The target is a NUDIX hydrolase from Eubacteriales; the sequence used here may be a single domain of the protein. The site combines an exposed strand edge at its N-terminus with a neighbouring, largely hydrophobic helical surface.

Target sequence: MVEFKLYDVLVKETNLCFVDIVARYEENWVLCRVKERENWECPGGHIEAGETAYEAAKRELWEETGACEFILKPVGFYGVKGNDGLLQSDMEIYGQIYYAEIKKLGTLPEFEVEEIQLFAELPDNWTYPYAHPLFCSLTENLYVKARKILDLE

Starting design, a 65-residue minibinder: MKEFEGKKLRIRYREDGEVTAVDVPVMDFVKTLKRYLGPDTPIELQLVPDENPEPGKALVVRVYN

Modelled complex:
Amino acid sequence: MVEFKLYDVLVKETNLCFVDIVARYEENWVLCRVKERENWECPGGHIEAGETAYEAAKRELWEETGACEFILKPVGFYGVKGNDGLLQSDMEIYGQIYYAEIKKLGTLPEFEVEEIQLFAELPDNWTYPYAHPLFCSLTENLYVKARKILDLE
Amino acid sequence: MKEFEGKKLRIRYREDGEVTAVDVPVMDFVKTLKRYLGPDTPIELQLVPDENPEPGKALVVRVYN
């Protein structure tokens, strides 16, 4: 059983363990396929010692897509715990979601990702179907609704 | 599922020292989950109070194997 939470509050920086990036390039979603896996996922990974979440998000976006010029915006926070074969955690772990507008996509570095693909429409096969499609949906809402909230002035 | 109609989750984040907030219809998340988890996947959805790190709400998704 996996328990995933999408929060309406800020999560303290020191409690964050992961970053996930909803990446777009030329109006396409940019998704990754990790080596020896079959399904698609958003770029992301652990925050390393000495990194802020923002620094980790910049590093992971480059490592997992080859993006070398982009705008990176914070979006929201999540928590997750349980066991689904990939996740194994008895305690809730927290992540920060980012949105990236990629301006220039370079060569994919040779790390954990086998390939990236650009999708005009989101695919049906996901490594984390309870999380990453939600992150994409959230970004679409923020992209439009953030403008409407700012326009209430 | 109809219990979420009209409900919103306010997503907050900090950018350049300022807190930004956006209201998102909960039904958008429900529809996304149904589509990508599949209609027959055993899940529980709740919109509940949560105290971390402040009083607020969370959309809770429990997925059973």
């Amino acid at each position: 059983m996996v328990e995933f939470k999408l929060y309406d509050v800020l999560v303290k920086e020191t409690n964050l363990c992961f970053v996930d990036i909803v990446a777009r390039y030329e109006e396409n979603w940019v998704l990754c396929r990790v080596k020896e896996r079959e399904n698609w996922e958003c770029p992301g990974g652990h925050i390393e010692a000495g990194e802020t979440a923002y620094e980790a998000a910049k590093r992971e976006l480059w490592e997992e897509t080859g993006a070398c010029e982009f705008i990176l915006k914070p979006v929201g926070f999540y928590g997750v715990k349980g066991n689904d074969g990939l996740l194994q955690s008895d305690m809730e772990i927290y992540g920060q979601i980012y949105y990236a507008e990629i301006k220039k996509l370079g060569t994919l570095p040779e790390f954990e990702v086998e390939e990236i693909q650009l999708f005009a429409e989101l695919p049906d096969n996901w490594t984390y179907p309870y999380a990453h499609p939600l992150f994409c949906s959230l970004t679409e809402n923020l992209y439009v609704k953030a403008r409407k909230i700012l326009d209430l002035e | 599922m109809k219990e979420f109609e009209g409900k919103k989750l306010r997503i907050r984040y900090r950018e350049d020292g300022e807190v930004t907030a956006v209201d998102v219809p909960v039904m958008d998340f429900v529809k996304t989950l149904k589509r990508y988890l599949g209609p027959d996947t055993p899940i529980e959805l709740q919109l509940v109070p949560d105290e971390n790190p402040e009083p607020g709400k969370a959309l809770v998704v429990r997925v059973y194997n």

The binder's fourth strand pairs with the target between Val2 and Asp8. Its helix lies against the target's Tyr130, Pro133 and Leu134, and its first two strands reach the target's Pro74, Leu138 and Leu142. All structures and binding effects described here are computed, not measured. Each variant mutates the incumbent, the best binder so far, and is compared with it.

## Variant 1

This variant has threonine in place of Tyr13, which packs on target Pro74 and Val75, and tyrosine in place of Glu54, which touches target Val9. Predicted binding is unchanged. Thr13 keeps the same partners, while Tyr54 adds contacts with target Val11 and Tyr94 and hydrogen bonds to Asn15 and the Lys12 backbone. The binder's helix loses its hydrogen bonds to target Ser137 and Asn141, which may offset those gains.

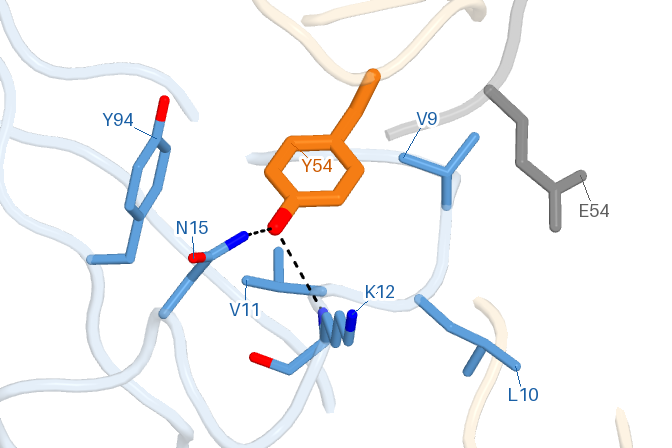
Tyrosine (orange) in place of Glu54 (gray, from the old binder overlaid on the new pose), with target Val9, Val11, Lys12, Asn15 and Tyr94 in blue. These views use one predicted model apiece and draw its polar contacts as dashes; some don't hold up in repeat predictions, and the text doesn't count them.

## Variant 2

Glutamine goes in place of Tyr36, a helix residue resting on target Leu122, Asp124, Trp126 and Pro133. The mutation is predicted to be harmless. Gln36 still touches target Pro133 and hydrogen-bonds to Trp126 and the Pro123 backbone, so polar bonds appear to compensate for the missing ring. Tyr36 stays.

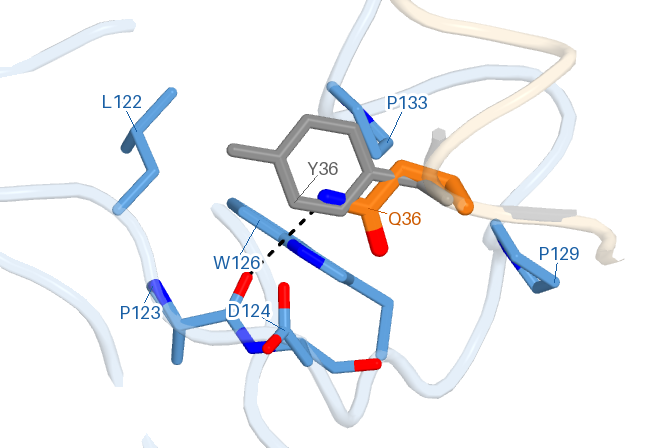
Glutamine in place of Tyr36, with target Pro123, Trp126 and Pro133.

## Variant 3

The mutations are phenylalanine in place of Leu9, isoleucine in place of Val22 and asparagine in place of Tyr36. The original residues touch, respectively, target Leu6 and Asp8, Leu142, and the patch around Trp126. The variant is predicted to bind worse. Phe9 adds target Tyr7 and Ile22 adds target Lys145, but Asn36 covers less of its patch, despite a hydrogen bond to Trp126. Binder Thr32 also leaves target Ser137. Looser helix packing may contribute, though no mutation is isolated.

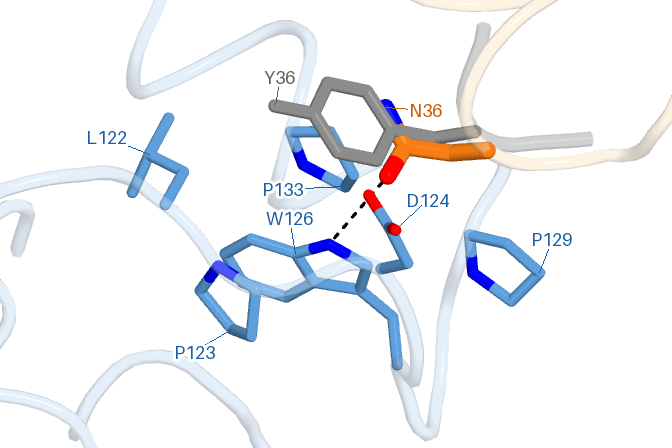
Asparagine in place of Tyr36, with target Asp124, Trp126 and Pro133.

## Variant 4

Proline goes in place of Ile11, which packs from the first strand against target Leu6 and Leu138. Predicted binding is greatly reduced, and no reliable bound arrangement emerges. Proline lacks a backbone NH and fits poorly within a sheet, so it probably distorts the strand as well as shortening a hydrophobic side chain.

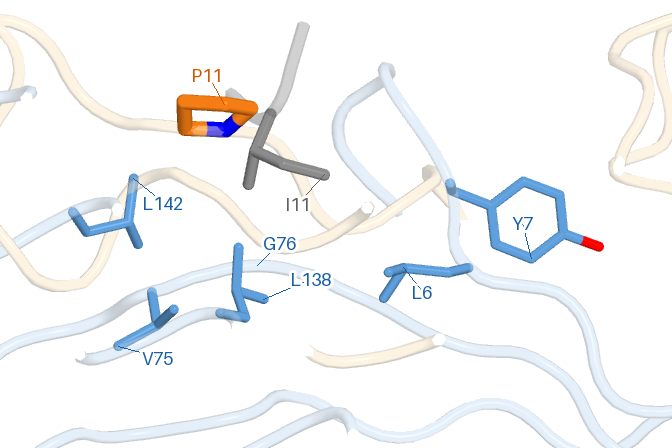
Proline in place of Ile11, overlaid on the earlier design's pose, with target Leu6 and Leu138.

## Variant 5

Here methionine is in place of Arg14, which only grazes target Leu10 and Pro74, and asparagine is in place of Asp28, which hydrogen-bonds to target Asn141. The pair is predicted to be harmless and is not kept. Met14 remains peripheral, and Asn28 hardly reaches target Asn141, suggesting that this hydrogen bond is dispensable.

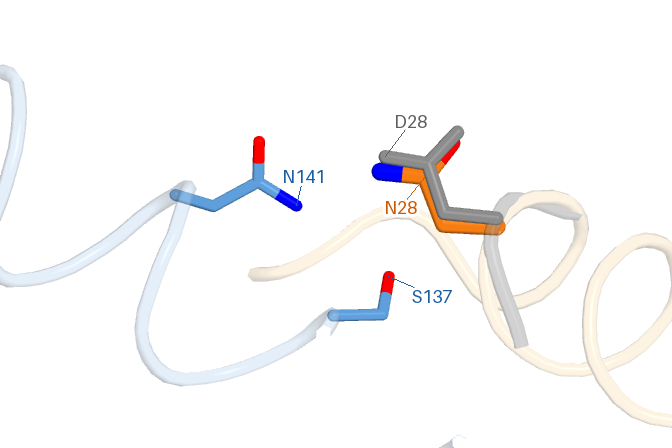
Asparagine in place of Asp28, with target Ser137 and Asn141.

## Variant 6

The helix receives leucine in place of Phe29 and valine in place of Thr32. Phe29 packs on target Leu6, Leu134 and Leu138; Thr32 touches target Pro133 and Leu134 and hydrogen-bonds to Ser137. The pair is expected to enhance affinity and becomes the incumbent.

Leu29 retains target Leu134, Val32 sits on Pro133 and Ser137, and binder Val24 gains target Leu138. Hydrogen bonds to target Ser137 and Asn141 disappear. Compact aliphatic side chains may seat better on this nonpolar surface, but the two contributions cannot be separated.

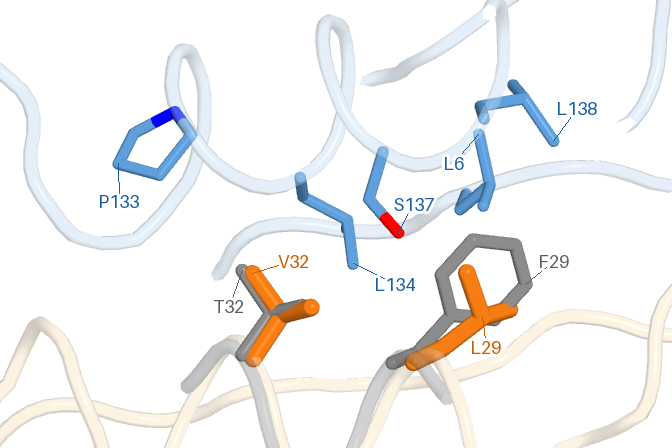
Leucine in place of Phe29 and valine in place of Thr32, with target Pro133, Leu134, Ser137 and Leu138.

## Variant 7

This variant carries asparagine in place of Arg10, which brushes target Asp8, and methionine in place of Lys34, which has no persistent target contact. Predicted binding is reduced. Neither new residue engages the target further, while binder Leu9, Tyr13 and Val32 lose contact with target Asp8, Leu142 and Ser137, respectively. The effect seems indirect, and its source is unclear.

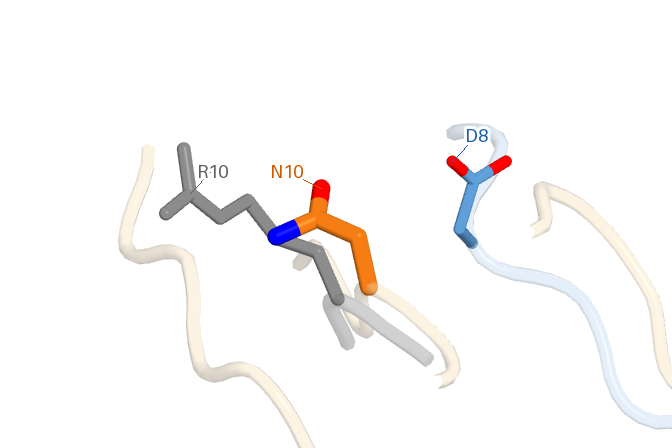
Asparagine in place of Arg10, with target Asp8.

## Variant 8

Isoleucine goes in place of Ala21, and tyrosine in place of both Gly56 and Lys57. Ala21 is off the interface, Gly56 skims target Asp8 and Val9, and Lys57 bonds to target Asp8 through its backbone. Predicted binding is unchanged, so the incumbent stands. Ile21 stays clear of the target, and Tyr56 packs on target Tyr7 and Val9 without net benefit. Tyr57 preserves the backbone bonds, which need no particular side chain.

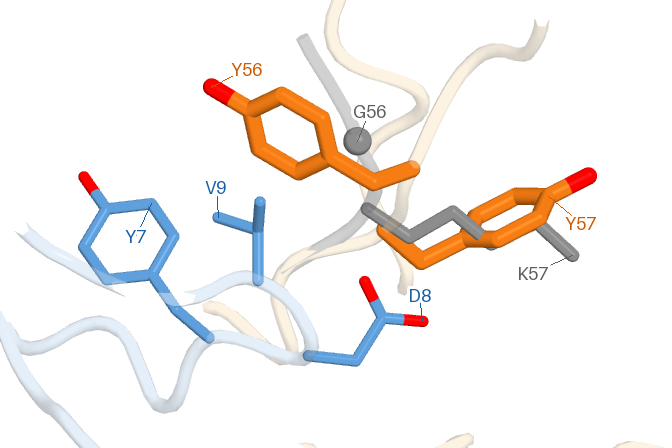
Tyrosine in place of Gly56 and Lys57, with target Tyr7, Asp8 and Val9.

## Variant 9

The mutations are lysine in place of Arg10, at the fringe of target Asp8, and tyrosine in place of Glu54, which lies on target Val9. The calculation neither favors nor disfavors them, and neither is kept. Lys10 retains the charge and the marginal contact. Tyr54 touches only target Val9 this time, so its wider contacts in variant 1 seem context-dependent.

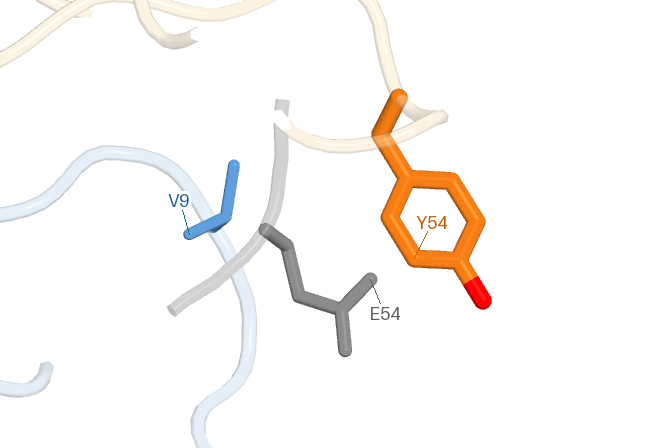
Tyrosine in place of Glu54, the old binder overlaid on the new pose, with target Val9.

## Variant 10

Methionine in place of Val24 is combined with glutamine in place of Val60. Val24 packs on target Leu138 and Asn141, and Val60 on target Glu3 and Lys5. The combination is expected to reduce affinity. Both new residues keep those partners, but the first strand's contacts rearrange, with binder Ile11 leaving target Leu6 and binder Tyr13 leaving target Pro74. Valine suits strands well, so losing either one might loosen the sheet.

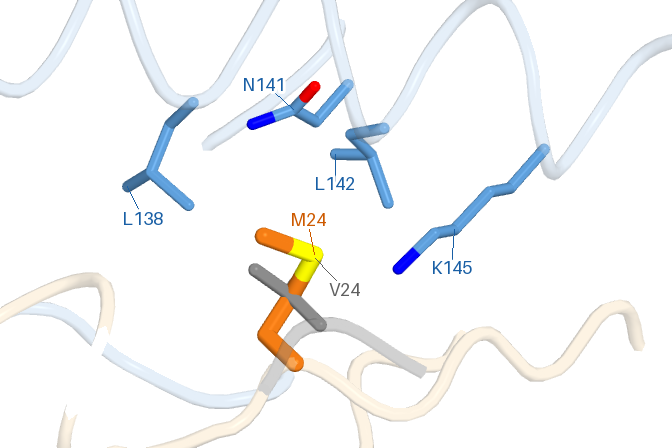
Methionine in place of Val24, with target Leu138, Asn141 and Leu142.

## Variant 11

This variant has asparagine in place of Arg10, phenylalanine in place of Tyr13 and proline in place of Leu47. Arg10 grazes target Asp8, Tyr13 packs on target Pro74, Val75 and Leu142, and Leu47 has no stable contact. Predicted binding is improved, and all three mutations enter the incumbent.

Asn10 makes a backbone hydrogen bond to target Asp8, Phe13 keeps Pro74 and Val75, and Pro47 stays off the interface. Binder Arg12 gains backbone pairing with target Asp8, and binder Ile11 shifts from target Leu6 to Asp8. Firmer anchoring there may explain the gain. Asn10 also appears in the disfavored variant 7, so it cannot be credited alone.

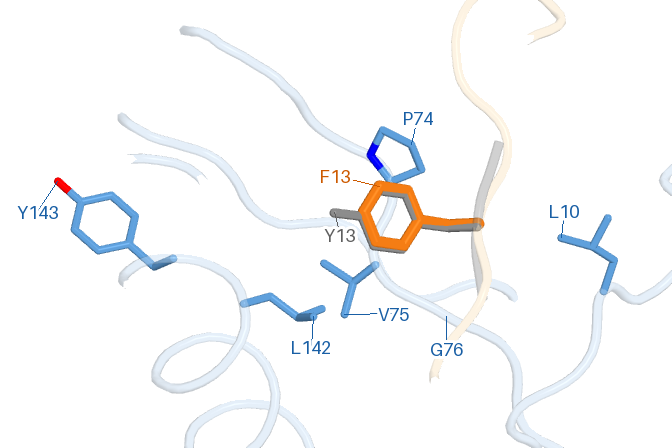
Phenylalanine in place of Tyr13, with target Pro74, Val75 and Leu142.

## Variant 12

Arginine goes in place of Phe13, alanine in place of Pro25 and methionine in place of Tyr36. Phe13 rests on target Pro74 and Val75, Pro25 skims target Asn141, and Tyr36 covers target Asp124, Trp126 and Pro133 while bonding to the Pro123 backbone. The set is strongly disfavored by the calculation, which finds no dependable pose. Both rings have been replaced before without predicted loss, so the charge at position 13 is a plausible, untested cause.

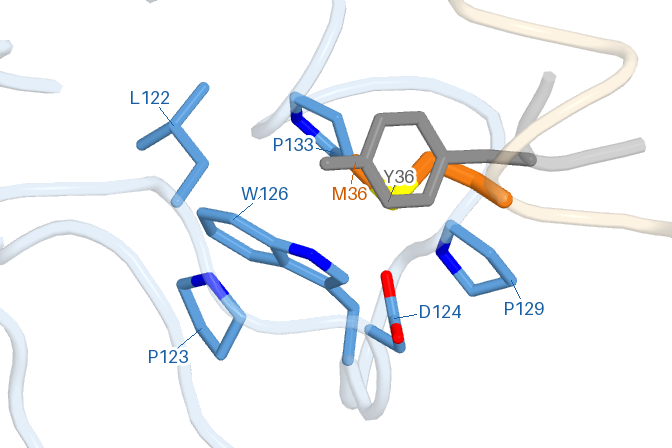
Methionine in place of Tyr36, with target Pro123, Asp124, Trp126 and Pro133.

## Variant 13

The only mutation is asparagine in place of Asp40, a loop residue with no lasting target contact. Predicted binding is unchanged, and Asp40 stays. Asn40 makes no contact either, so the charge here probably matters little.

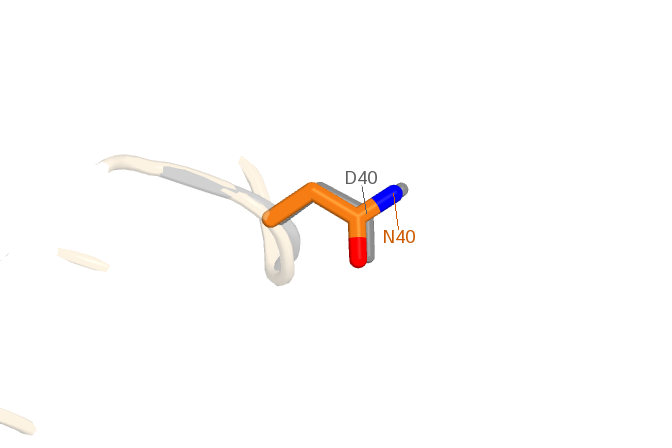
Asparagine in place of Asp40, with no target residue close enough to draw.

## Variant 14

The binder takes isoleucine in place of Leu9, glutamate in place of Leu33 and asparagine in place of Lys57. Leu9 touches target Leu6 and Asp8, Leu33 packs on target Tyr130 and Leu134, and Lys57 now has a salt bridge to target Asp8 alongside its backbone bonds. The set is predicted to be harmful. Ile9 loses target Leu6, Glu33 puts a charge against the same hydrophobic partners, and Asn57 keeps the backbone bonds without the salt bridge. Any of these could be responsible.

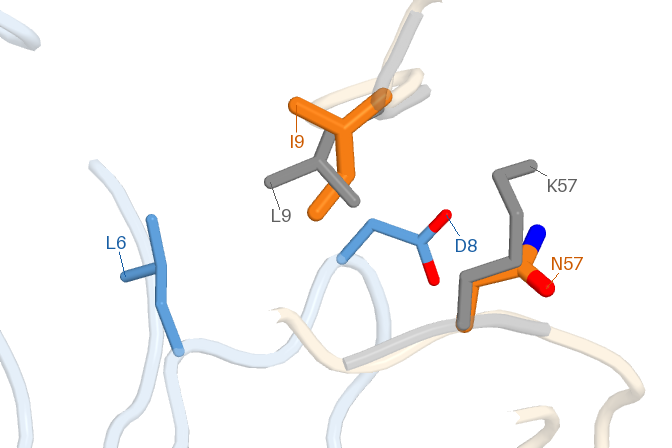
Isoleucine in place of Leu9 and asparagine in place of Lys57, with target Leu6 and Asp8.

## Variant 15

Valine goes in place of Gly56, which lightly touches target Asp8 and Val9 near the start of the fourth strand. The variant is predicted to bind much worse. Val56 packs on target Val11, which does not explain the drop. Tyrosine is tolerated here in variant 8, so size alone is an unlikely cause; valine's β-branching may conflict with the local backbone shape.

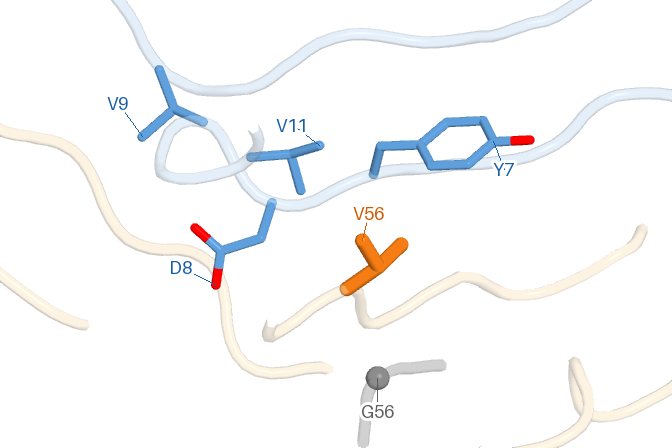
Valine in place of Gly56, with target Asp8, Val9 and Val11.

## Variant 16

Glycine goes in place of Pro53, which has no consistent target contact in the incumbent. The mutation is predicted to be helpful and is carried forward. Gly53 makes no contact itself, though binder Gln46 gains a hydrogen bond to target Lys5. That bond also forms in variant 8 without benefit, so the contacts explain little. Added flexibility may let the adjoining strand settle against the target.

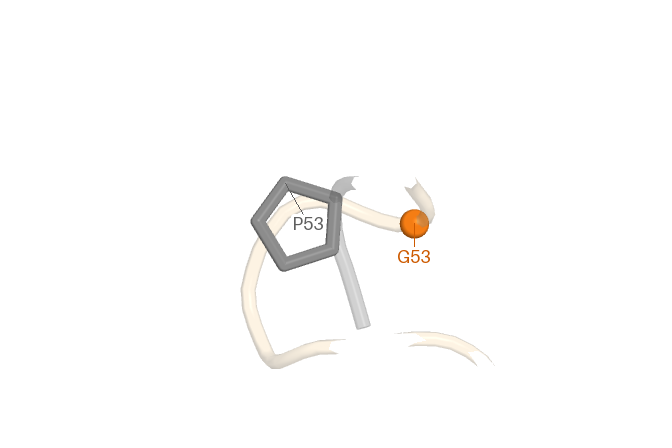
Glycine in place of Pro53, with no target residue near enough to show.

## Variant 17

This variant has lysine in place of Asn10, leucine in place of Val24 and glutamine in place of Leu59. Asn10 and Leu59 bond through their backbones to target Asp8 and Leu6, respectively, and Val24 packs on target Leu138 and Asn141. Predicted binding is sharply reduced, with no trustworthy pose. Lysine at position 10 is tolerated in variant 9, so suspicion falls on crowding at 24 or a polar side chain destabilizing the pairing strand at 59.

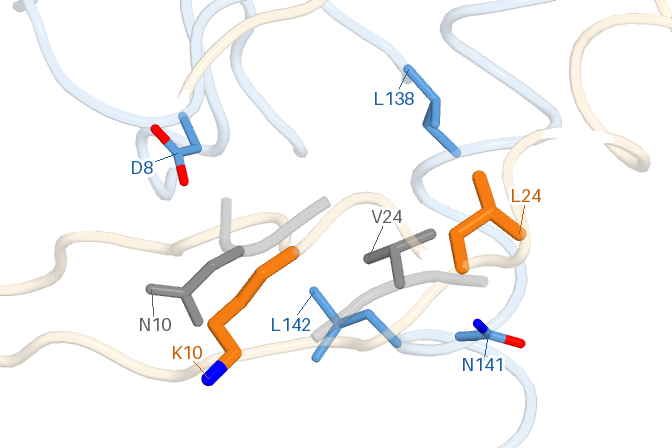
Leucine in place of Val24 and lysine in place of Asn10, with target Asp8, Leu138 and Asn141.

## Variant 18

The mutations are asparagine in place of Asp23, lysine in place of Glu51 and phenylalanine in place of Arg62. Asp23 is off the interface, Glu51 brushes target Lys12, and Arg62 packs on target Met1 and forms a salt bridge with Glu3. Together they are expected to reduce affinity greatly.

The pose shifts: Phe62 pairs with the backbone of target Phe4, previously binder Val61's partner, and binder Leu9 and Asn10 lose target Asp8. Asn23 and Lys51 have no firm contacts. Losing the salt bridge may let the strand slip out of register, although that mutation is not tested alone.

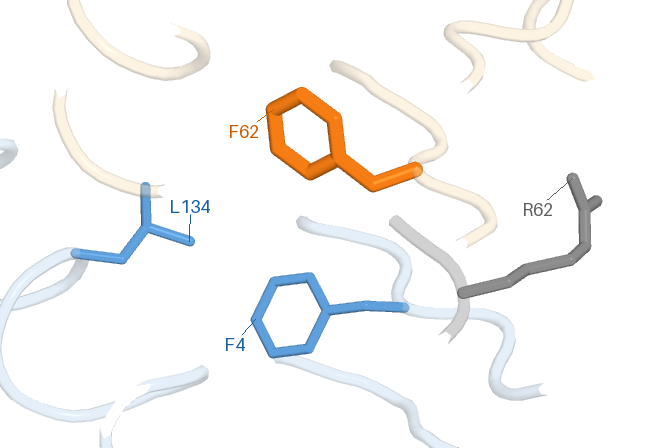
Phenylalanine in place of Arg62, the old binder overlaid on the new pose, with target Phe4 and Leu134.

## Variant 19

Tyrosine goes in place of Leu9, which touches target Leu6 and Asp8, and methionine in place of Ile11, which touches target Asp8 and Leu138. The pair is strongly disfavored by the calculation. Tyr9 adds packing and a hydrogen bond at target Tyr7, and Met11 trades target Asp8 for Val75. Binder Val24 loses target Asn141, and binder Tyr36 loses its bond to target Pro123. The longer side chains may disturb the fit further along the interface.

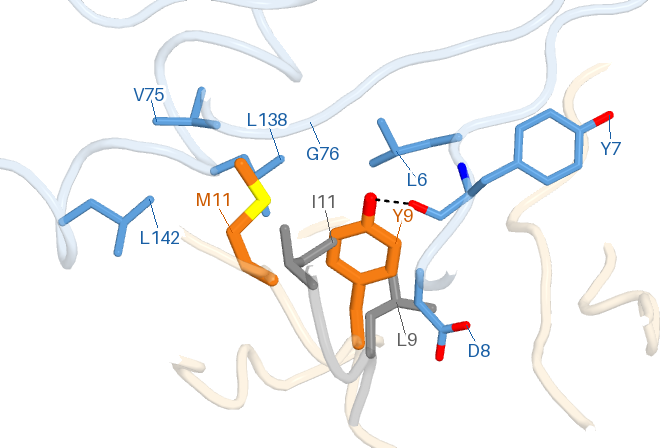
Tyrosine in place of Leu9 and methionine in place of Ile11, with target Leu6, Tyr7, Val75 and Leu138.

## What the predictions favor

The best design is variant 16, which is predicted to bind much better than the start and has a confidently modelled interface. It carries Asn10, Phe13, Leu29, Val32, Pro47 and Gly53.

Final sequence: MKEFEGKKLNIRFREDGEVTAVDVPVMDLVKVLKRYLGPDTPIELQPVPDENGEPGKALVVRVYN

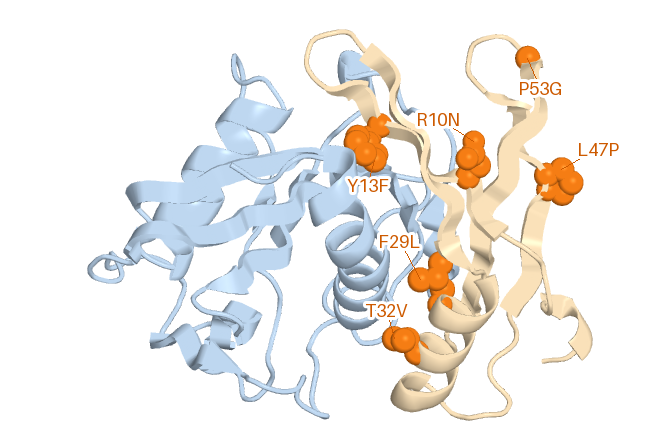
The final complex, with the target pale blue, the binder pale orange and side chains that differ from the start as orange spheres.

The predictions favor a binder that extends the target's sheet. Binder residues 57, 59, 61 and 63 pair with the backbone of target Asp8, Leu6, Phe4 and Val2. Basic side chains complement the acidic residues along this edge: binder Arg62 meets target Glu3, and binder Arg12 and Lys57 meet target Asp8, though the charge at 57 appears replaceable.

Beside that edge, compact aliphatic side chains are favored. Binder Ile11 and Val24 cover target Leu138, while binder Leu29, Val32 and Leu33 cover the surface from target Tyr130 to Ser137. Hydrogen bonds to target Ser137 and Asn141 seem unnecessary. Binder position 13 accepts an uncharged residue against target Pro74 and Val75, and position 36 takes tyrosine or glutamine beside target Trp126. Glycine is favored over proline at binder position 53.

The clearest things to avoid in the binder are proline at 11 and valine at 56, each predicted to be very harmful alone. Evidence from combined mutations also argues against replacing Leu9 or Arg62, enlarging Val24, adding charge at 13 or 33, or putting glutamine at 59 or 60.